The target is a bacterial TIGR00153 family protein.

Target sequence: MDMPFFWKKQKSIEQMLAEYFERCDTCFELFEKAFRSYAESGQSESFPAAVQKTHEAESAADDMRREIELTLYGKSMLPESRGDLLGLLETFDKLPNMAETVIYTLLCQQTDIPADLVDSYVRLMEINLQSYYLLRKAVDTLLNNPRATLHATKEVDEKESESDRLERDIICRIFQRGDISPGTMMLLKELVLLIGKISDRAETVADRIGIVAIKRQI

Starting binder sequence: SKLVEAIRIIKHELIRHHFMNTLLFGNEADKEFFEFFRAMALDAVGKGEIVKDLSDDDKKKIKKLFDESKNSKDFVKKASKFLDENQ

Predicted starting complex, target first:
């Protein structure tokens, strides 16, 4: 059976999307390793290299996104239906950058996390990482079983709420201490908020996934 | 039953590919997509690639379901009705 051009193009875009999301996952895996290393050992000799690897993974994902966008834009007018995909990718693409920003901030500011708060920061990172992976499940559901998409997006909302509660707890504990400078308090608060942006963004992307699924479901 | 399993698989694949096709090419592309999908699915049915050892009667029922369907949405509606009635 001869395959028509539109089918070949559809399969090509599906393969490019799979590669893009795999590169995003690699970025988040490297982010997790770098963050845990910092939580355990602080600004170690190996930490700058871990941050650089995460940056390279973020750049590789961004390169793939641009390639997909150029392919979708093509030589003809972009159909409005492709605007849904392009908008989804643009919104999703903020996530690797947010993960990189967290560890880049640690590299540059050398934020000294008090020993009694380290476990809370690691848990906050874990909650936000879980939100990312739940979002990835929702994306996979959209592409492979679109009728189940709304169910898959609910778990992302729950993780964002869990993140918000822990964020508030950590921030309150930061400002109730008597043993750190106001400057360090501000850096610690900034770090909480930067980590928490991951689940905030994941929820935003999940909401858009839900709308796209409903809009185009048969 | 093998017929139920085959129709479930075909419906799932149609929904999945139709979603991507319309996302990329718009709703107007469904006519060409559905004609292609029907040809591809019936070829796979005939070769036993969907479910092994489908009877000739079952193959005819699958072809009839496609032939009675105007477009992807209509096929999904009819396939869903069949599956609901034959659980």
């Amino acid at each position: 059976m001869d395959m028509p051009f539109f089918w070949k193009k559809q399969k090509s875009i599906e393969q490019m999307l799979a590669e893009y999301f795999e590169r995003c996952d690699t970025c988040f895996e490297l982010f997790e390793k770098a963050f845990r290393s910092y939580a355990e050992s602080g600004q170690s000799e190996s930490f700058p290299a871990a941050v650089q690897k995460t940056h390279e993974a973020e750049s590789a994902a961004d390169d793939m996104r641009r390639e997909i966008e150029l392919t979708l834009y093509g030589k003809s007018m972009l159909p409005e239906s492709r605007g849904d995909l392009l908008g989804l990718l643009e919104t999703f693409d903020k996530l690797p950058n947010m993960a990189e920003t967290v560890i880049y901030t640690l590299l540059c500011q050398q934020t000294d996390i008090p020993a009694d708060l380290v476990d809370s920061y690691v848990r906050l990172m874990e909650i936000n990482l879980q939100s990312y992976y739940l979002l990835r499940k929702a994306v996979d559901t959209l592409l492979n079983n679109p009728r189940a998409t709304l169910h898959a997006t609910k778990e992302v909302d729950e993780k964002e709420s869990e993140s918000d509660r822990l964020e508030r707890d950590i921030i309150c504990r930061i400002f109730q201490r008597g043993d750190i400078s106001p400057g360090t308090m501000m850096l610690l608060k900034e770090l909480v908020l930067l980590i928490g942006k991951i689940s905030d963004r994941a929820e935003t992307v999940a909401d858009r996934i839900g709308i796209v699924a409903i809009k185009r479901q048969i | 039953s093998k017929l139920v399993e085959a129709i479930r698989i075909i419906k799932h694949e149609l929904i999945r590919h139709h979603f991507m096709n319309t996302l990329l090419f718009g709703n107007e592309a469904d006519k060409e997509f559905f004609e292609f999908f029907r040809a591809m699915a019936l070829d796979a049915v005939g070769k036993g690639e969907i479910v092994k050892d489908l009877s000739d009667d079952d193959k005819k029922k699958i072809k009839k379901l496609f032939d009675e369907s105007k477009n992807s949405k209509d096929f999904v509606k009819k396939a869903s009705k069949f599956l609901d009635e034959n659980q």

Every structure and outcome here comes from computation, and none from a measurement.

## Mutant 1: positions 19 and 23

We begin with Phe19→Asp/Leu23→Ala in the binder's first helix, which scores far below our reference, the starting design. In the reference, Phe19 sits against the target's Leu142, Pro146, Val212 and Arg216, and Leu23 against its Leu85 and Arg216. The mutant has no reliable docked position. Putting a charge on a largely greasy patch while shortening a nearby leucine probably removes much of the hydrophobic hold.

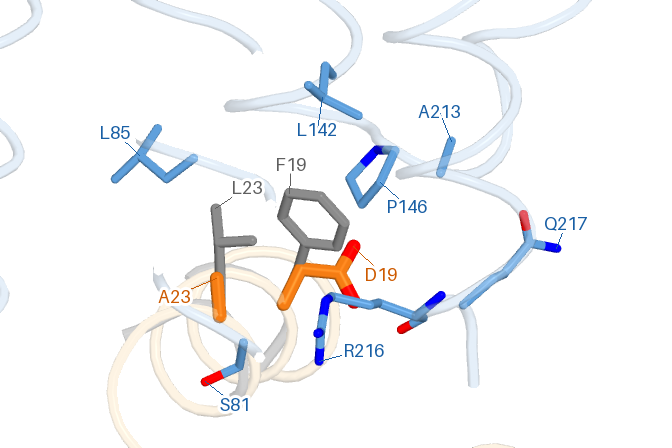
Phe19→Asp/Leu23→Ala overlaid on the earlier pose, with old side chains gray, new ones orange, and target residues including Leu85, Leu142 and Arg216 blue. These views use one predicted model apiece and draw its polar contacts as dashes; the text counts only contacts that most of the models share.

## Mutant 2: positions 12, 19 and 36

His12→Trp/Phe19→His/Phe36→Met is predicted to impair binding severely. Three contact areas change together: His12 hydrogen-bonds to the backbone of the target's Asn144, Phe19 covers the greasy patch, and Phe36, in the binder's second helix, meets the target's Met3, Pro4, Phe6 and Trp7. The mutant cannot be placed with confidence, and we cannot single out a cause.

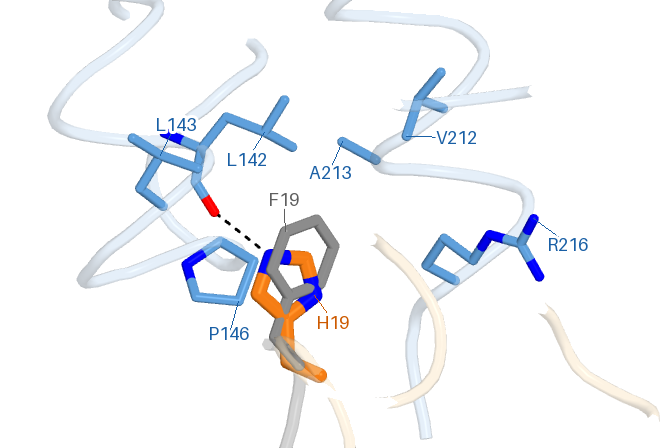
Phe19→His with the target's Leu142, Pro146, Val212 and Arg216.

## Mutant 3: positions 17, 19 and 27

With His17→Tyr/Phe19→Trp/Asn27→Met, the binder falls far below the reference, and its docking becomes uncertain. The original His17 rests on the target's Trp7, while Asn27 only grazes its Arg216. Tryptophan keeps position 19 aromatic but may be too bulky. All three replacements for Phe19 accompany large losses, though always alongside other mutations.

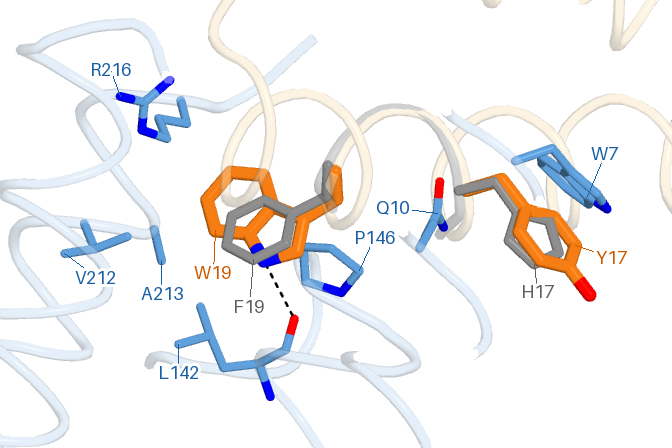
Phe19→Trp and His17→Tyr with the target's Trp7, Gln10, Leu142 and Val212.

## Mutant 4: positions 21 and 32

Asn21→Asp/Glu32→Pro also scores far below the reference, with no dependable complex. Asn21 normally hydrogen-bonds to the target's Gln10, and Glu32 lies against its Phe6. Aspartate gives up asparagine's hydrogen-bond donor, and proline, lacking a backbone NH, may distort the second helix.

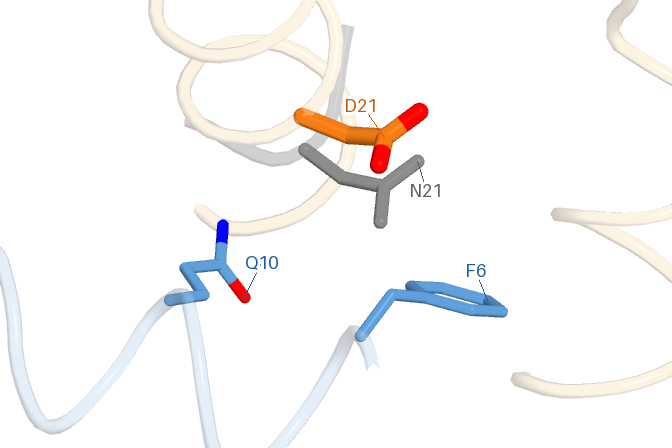
Asn21→Asp beside the target's Phe6 and Gln10.

## Mutant 5: positions 12 and 15

His12→Thr/Ile15→Leu is predicted to impair binding greatly. Threonine loses the histidine's hydrogen bond to the target's Asn144 and its contact with Asn145, perhaps because it is too short. Leu15 keeps the target's Arg147 but trades Pro146 for Ile218. Farther along, the binder's Asn21 lets go of the target's Gln10, and Leu23 of Arg216, so the disturbance seems to spread.

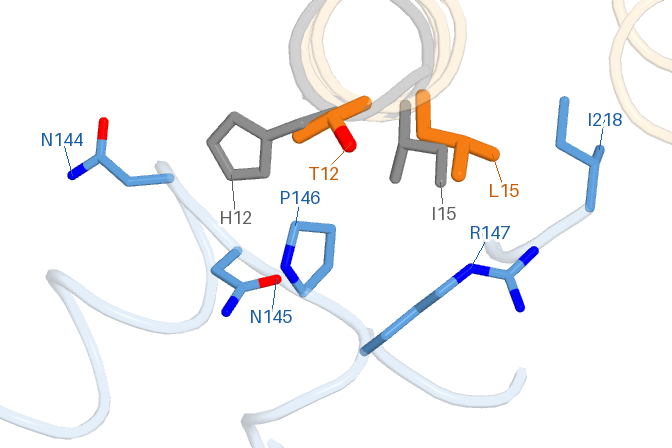
Ile15→Leu and His12→Thr with the target's Asn144, Asn145, Pro146, Arg147 and Ile218.

## Mutant 6: positions 15, 16 and 76

Next comes Ile15→Met/Arg16→Ile/Val76→Leu, which lands far below the reference and has no clear placement. Ile15 ordinarily touches the target's Pro146 and Arg147, and Arg16 its Asn144; Val76, in the fourth helix, hardly reaches the target. Removing Arg16 should ease repulsion from the target's Lys11, but a branched hydrophobe may suit this polar spot poorly.

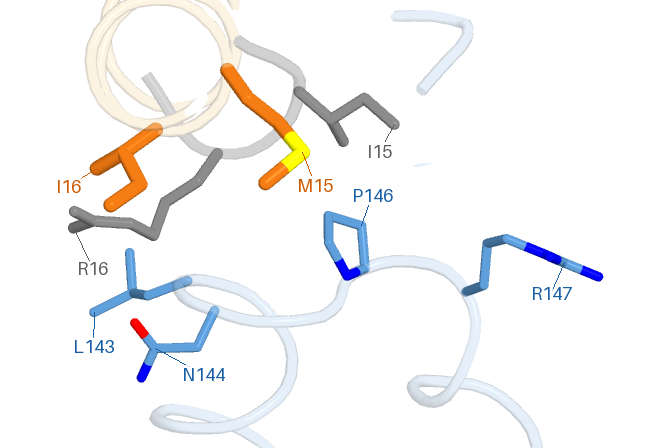
Arg16→Ile and Ile15→Met near the target's Asn144, Pro146 and Arg147.

## Mutant 7: positions 23 and 24

For Leu23→Tyr/Leu24→Asn, the prediction is sharply impaired binding, with the docking unresolved. In the reference, these leucines hydrogen-bond through their backbone to the target's Ser81 and Arg82, while Leu23 contacts its Leu85 and Leu24 its Gln10 and Ile13. A larger ring and a small polar amide probably fit this nonpolar surface less well.

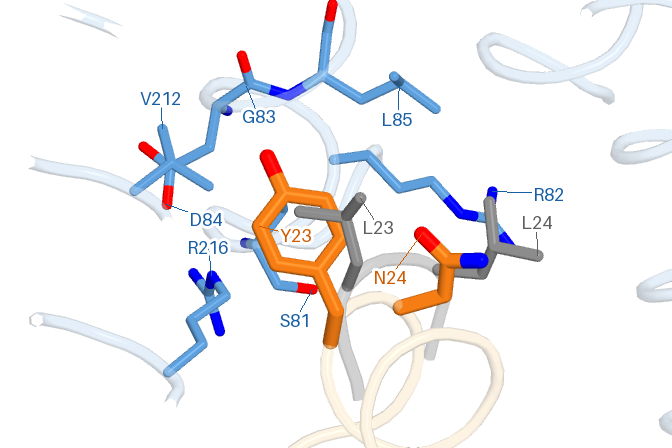
Leu23→Tyr/Leu24→Asn overlaid on the earlier pose, near the target's Ser81, Arg82, Leu85 and Arg216.

## Mutant 8: positions 21 and 73

Asn21→Leu/Lys73→Tyr scores far below the reference and yields no trustworthy arrangement. Leucine's side chain cannot replace Asn21's hydrogen bond to the target's Gln10, which may explain the loss. However, Lys73, which leans on the target's Ile218, changes too.

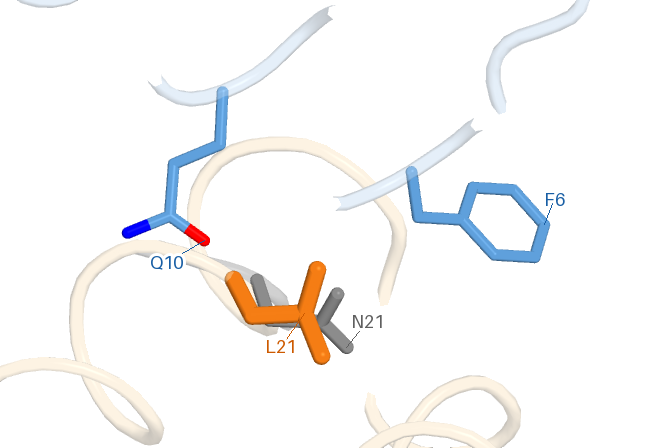
Asn21→Leu beside the target's Phe6 and Gln10.

## Mutant 9: positions 23 and 24

Leu23→Glu/Leu24→Glu is predicted to impair binding drastically, leaving the binder without a credible position. The target's Arg82 and Arg216 might look like partners for acids, but the leucines also cover its Leu85 and Ile13. Burying two adjacent charges there is likely costly. As with mutant 7, the result points toward keeping the leucines.

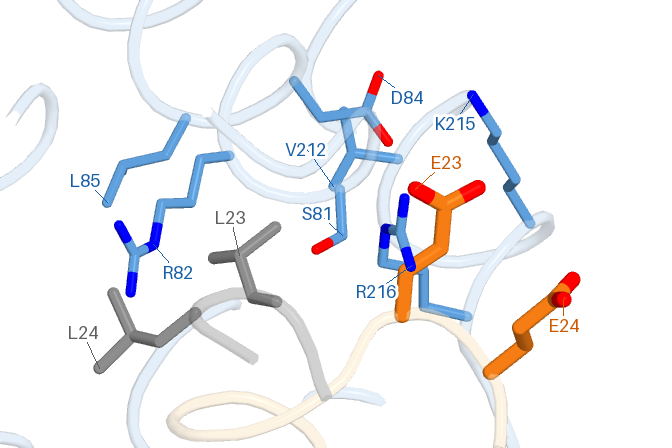
Leu23→Glu/Leu24→Glu overlaid on the earlier pose, with the target's Arg82, Leu85, Lys215 and Arg216.

## Mutant 10: positions 16 and 21

Arg16→Lys/Asn21→Thr scores above the reference. Lysine keeps arginine's contact with the target's Asn144, adds a hydrogen bond to it, and avoids the close approach to the target's positive Lys11. Threonine preserves the bond to the target's Gln10 and also touches Phe6, a combination that suits its hydroxyl and methyl groups.

The gain comes despite the binder's His17 losing a backbone bond to Gln10 and its Met40 leaving the target's Trp7. We carry both mutations into the new reference.

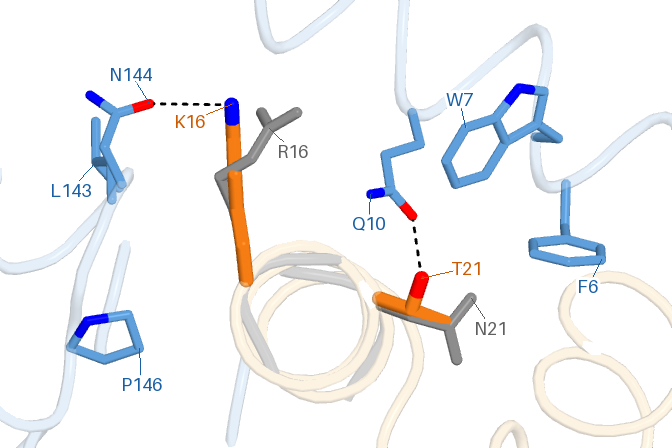
Arg16→Lys and Asn21→Thr with the target's Phe6, Gln10 and Asn144.

## Mutant 11: positions 17 and 29

His17→Gln/Ala29→Tyr is predicted to improve binding. Glutamine stays on the target's Trp7, and its flexible amide adds hydrogen bonds to the target's Gln10 and Lys11. Ala29 has no consistent contact, whereas tyrosine reaches the target's Phe6.

The binder's Phe33 and Met40 gain Trp7, while Phe36 loses Phe6 and Val76 loses the target's Ile218. Either the polar bonds or the aromatic packing could account for the gain, and this mutant becomes the reference.

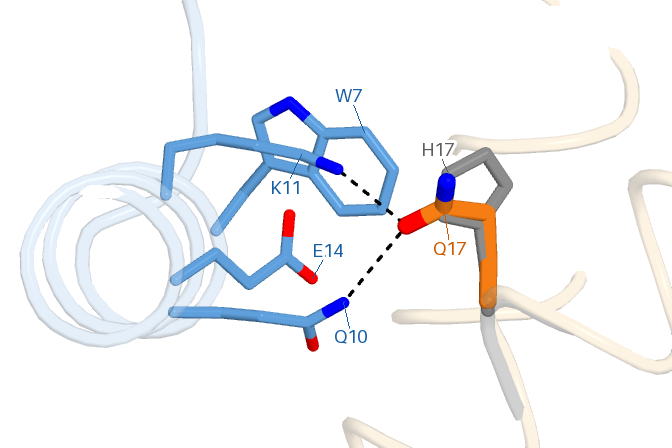
His17→Gln among the target's Trp7, Gln10, Lys11 and Glu14.

## Mutant 12: positions 12 and 29

His12→Asn/Tyr29→Ile scores below the reference. Like threonine earlier, asparagine at position 12 loses touch with the target's Asn144 and Asn145. Ile29 still meets the target's Phe6, but the binder's Phe33 slips off Trp7. New hydrogen bonds from the binder's Thr22 and Asn27 to the target's Arg216 apparently do not compensate, so we keep His12 and Tyr29.

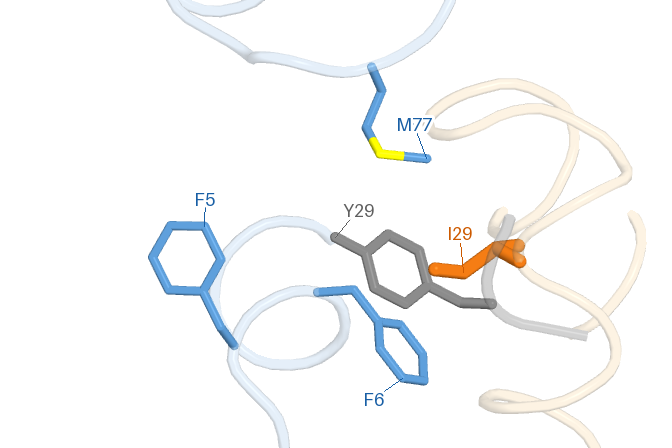
Tyr29→Ile with the target's Phe5, Phe6 and Met77.

## Mutant 13: positions 14 and 32

Leu14→Tyr/Glu32→Trp is predicted to impair binding heavily. Yet tyrosine settles on the target's Ile218, which leucine only brushes, and tryptophan keeps the target's Phe6 while adding Pro4. Meanwhile the binder's Phe33 loses Phe6 and its Ala39 loses the target's Met1. The large rings may displace their neighbours, but the contacts do not explain so big a drop.

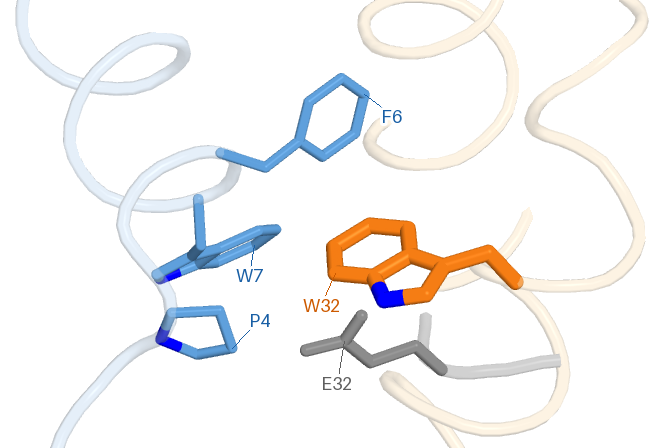
Glu32→Trp against the target's Pro4, Phe6 and Trp7.

## Mutant 14: positions 16, 22 and 32

Lys16→Ala/Thr22→Ile/Glu32→Pro ends up far below the reference, with no convincing complex. Alanine cannot supply Lys16's hydrogen bond to the target's Asn144, while Thr22 has little contact to lose. As in mutant 4, proline replaces a helical residue lying on the target's Phe6, so backbone distortion is again a suspect.

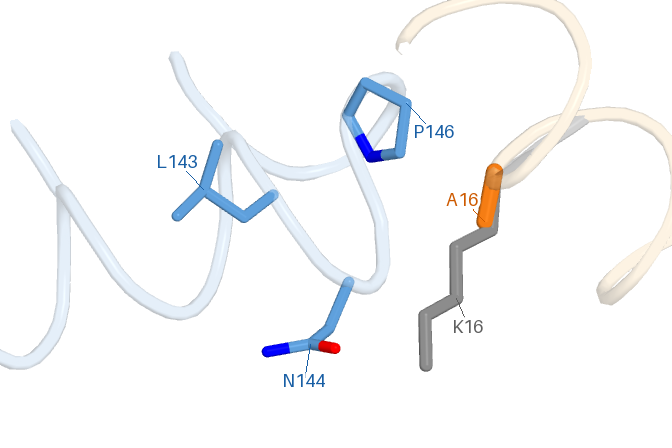
Lys16→Ala overlaid on the earlier pose, beside the target's Leu143, Asn144 and Pro146.

## Mutant 15: positions 33 and 40

With Phe33→Val/Met40→Trp, we see a large predicted impairment of binding. Phe33 spans the target's Phe6 and Trp7, but the smaller valine reaches only Phe6. Met40 touches the target's Met1 and Trp7, whereas tryptophan makes no lasting contact. The binder's His12 and Gln17 also lose their bonds to the target's Asn144 and Lys11, respectively. Loosening the cluster around Trp7 may unsettle the first helix too.

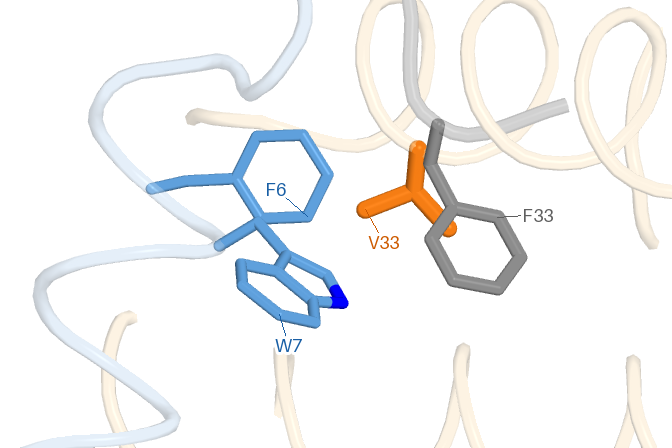
Phe33→Val next to the target's Phe6 and Trp7.

## Mutant 16: positions 15, 18 and 20

Ile15→Glu/His18→Tyr/Met20→Arg scores above the reference. Glutamate keeps isoleucine's contact with the target's Arg147 and adds a salt bridge. Tyrosine, like histidine, rests on the target's Ile218. Where Met20 simply touches the target's Gln10, Glu14 and Leu143, arginine forms a salt bridge with Glu14 and hydrogen bonds to Asn144 and the Leu143 backbone.

Arg20 does approach the target's positive Lys11, and the binder's Lys16 loses its bond to Asn144. Matching the target's charges plausibly outweighs these costs, although no mutation is tested alone. All three join the reference.

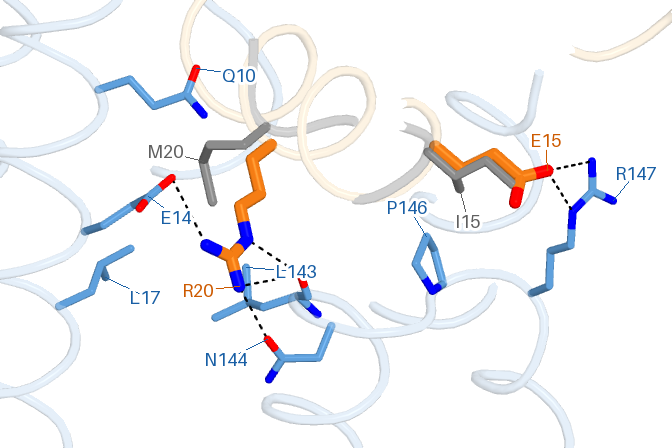
Met20→Arg and Ile15→Glu with the target's Glu14, Leu143, Asn144 and Arg147.

## Mutant 17: positions 22, 39 and 73

Thr22→Pro/Ala39→Arg/Lys73→Arg scores far below the reference, and its placement is doubtful. All three original residues merely skim the target, so lost contacts explain little. Proline may instead bend the first helix just before Leu23 and Leu24, whose backbone bonds to the target's residues 83 to 85.

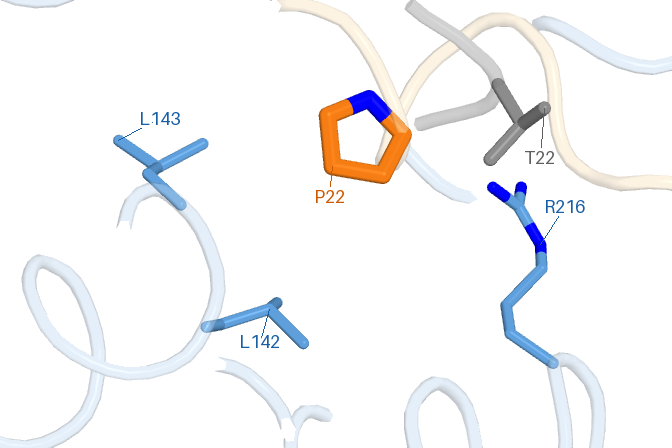
Thr22→Pro near the target's Leu142, Leu143 and Arg216.

## What the target wants

The best design is mutant 16, which scores far above the start and has a confidently predicted interface. It carries Ile15→Glu/Arg16→Lys/His17→Gln/His18→Tyr/Met20→Arg/Asn21→Thr/Ala29→Tyr.

Final binder sequence: SKLVEAIRIIKHELEKQYFRTTLLFGNEYDKEFFEFFRAMALDAVGKGEIVKDLSDDDKKKIKKLFDESKNSKDFVKKASKFLDENQ

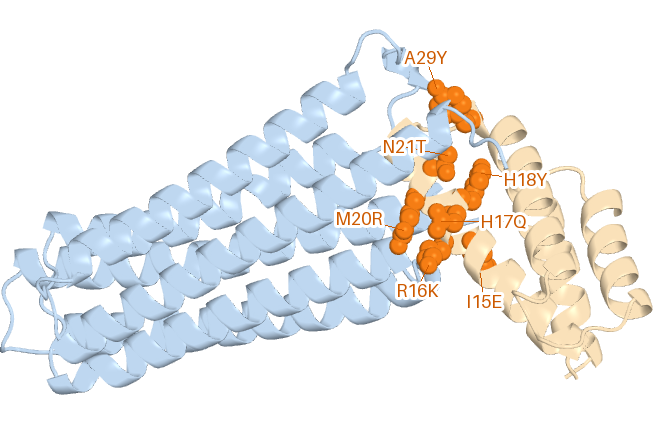
The final complex, with the target pale blue, the binder pale orange, and side chains that differ from the start as orange spheres.

Since the mutations come in groups, advice about single positions is inference. The predictions favor keeping the binder's hydrophobic anchors: Phe19 on the target's Leu142, Pro146 and Val212, and Leu23 and Leu24 on its Leu85. They also favor a ring at binder position 18 against the target's Ile218, and Tyr29, Phe33, Phe36 and Met40 around the target's N-terminal stretch, including Phe6 and Trp7.

Around these anchors, they favor matched polar side chains. The binder's His12 and Lys16 meet the target's Asn144, Gln17 and Thr21 bond to its Gln10, and Glu15 and Arg20 pair with its Arg147 and Glu14, respectively.

They disfavor charges or size changes at the hydrophobic anchors, shorter side chains at binder position 12, prolines in the contacting helices, and tryptophan at 32 or 40, where extra bulk brings no predicted benefit.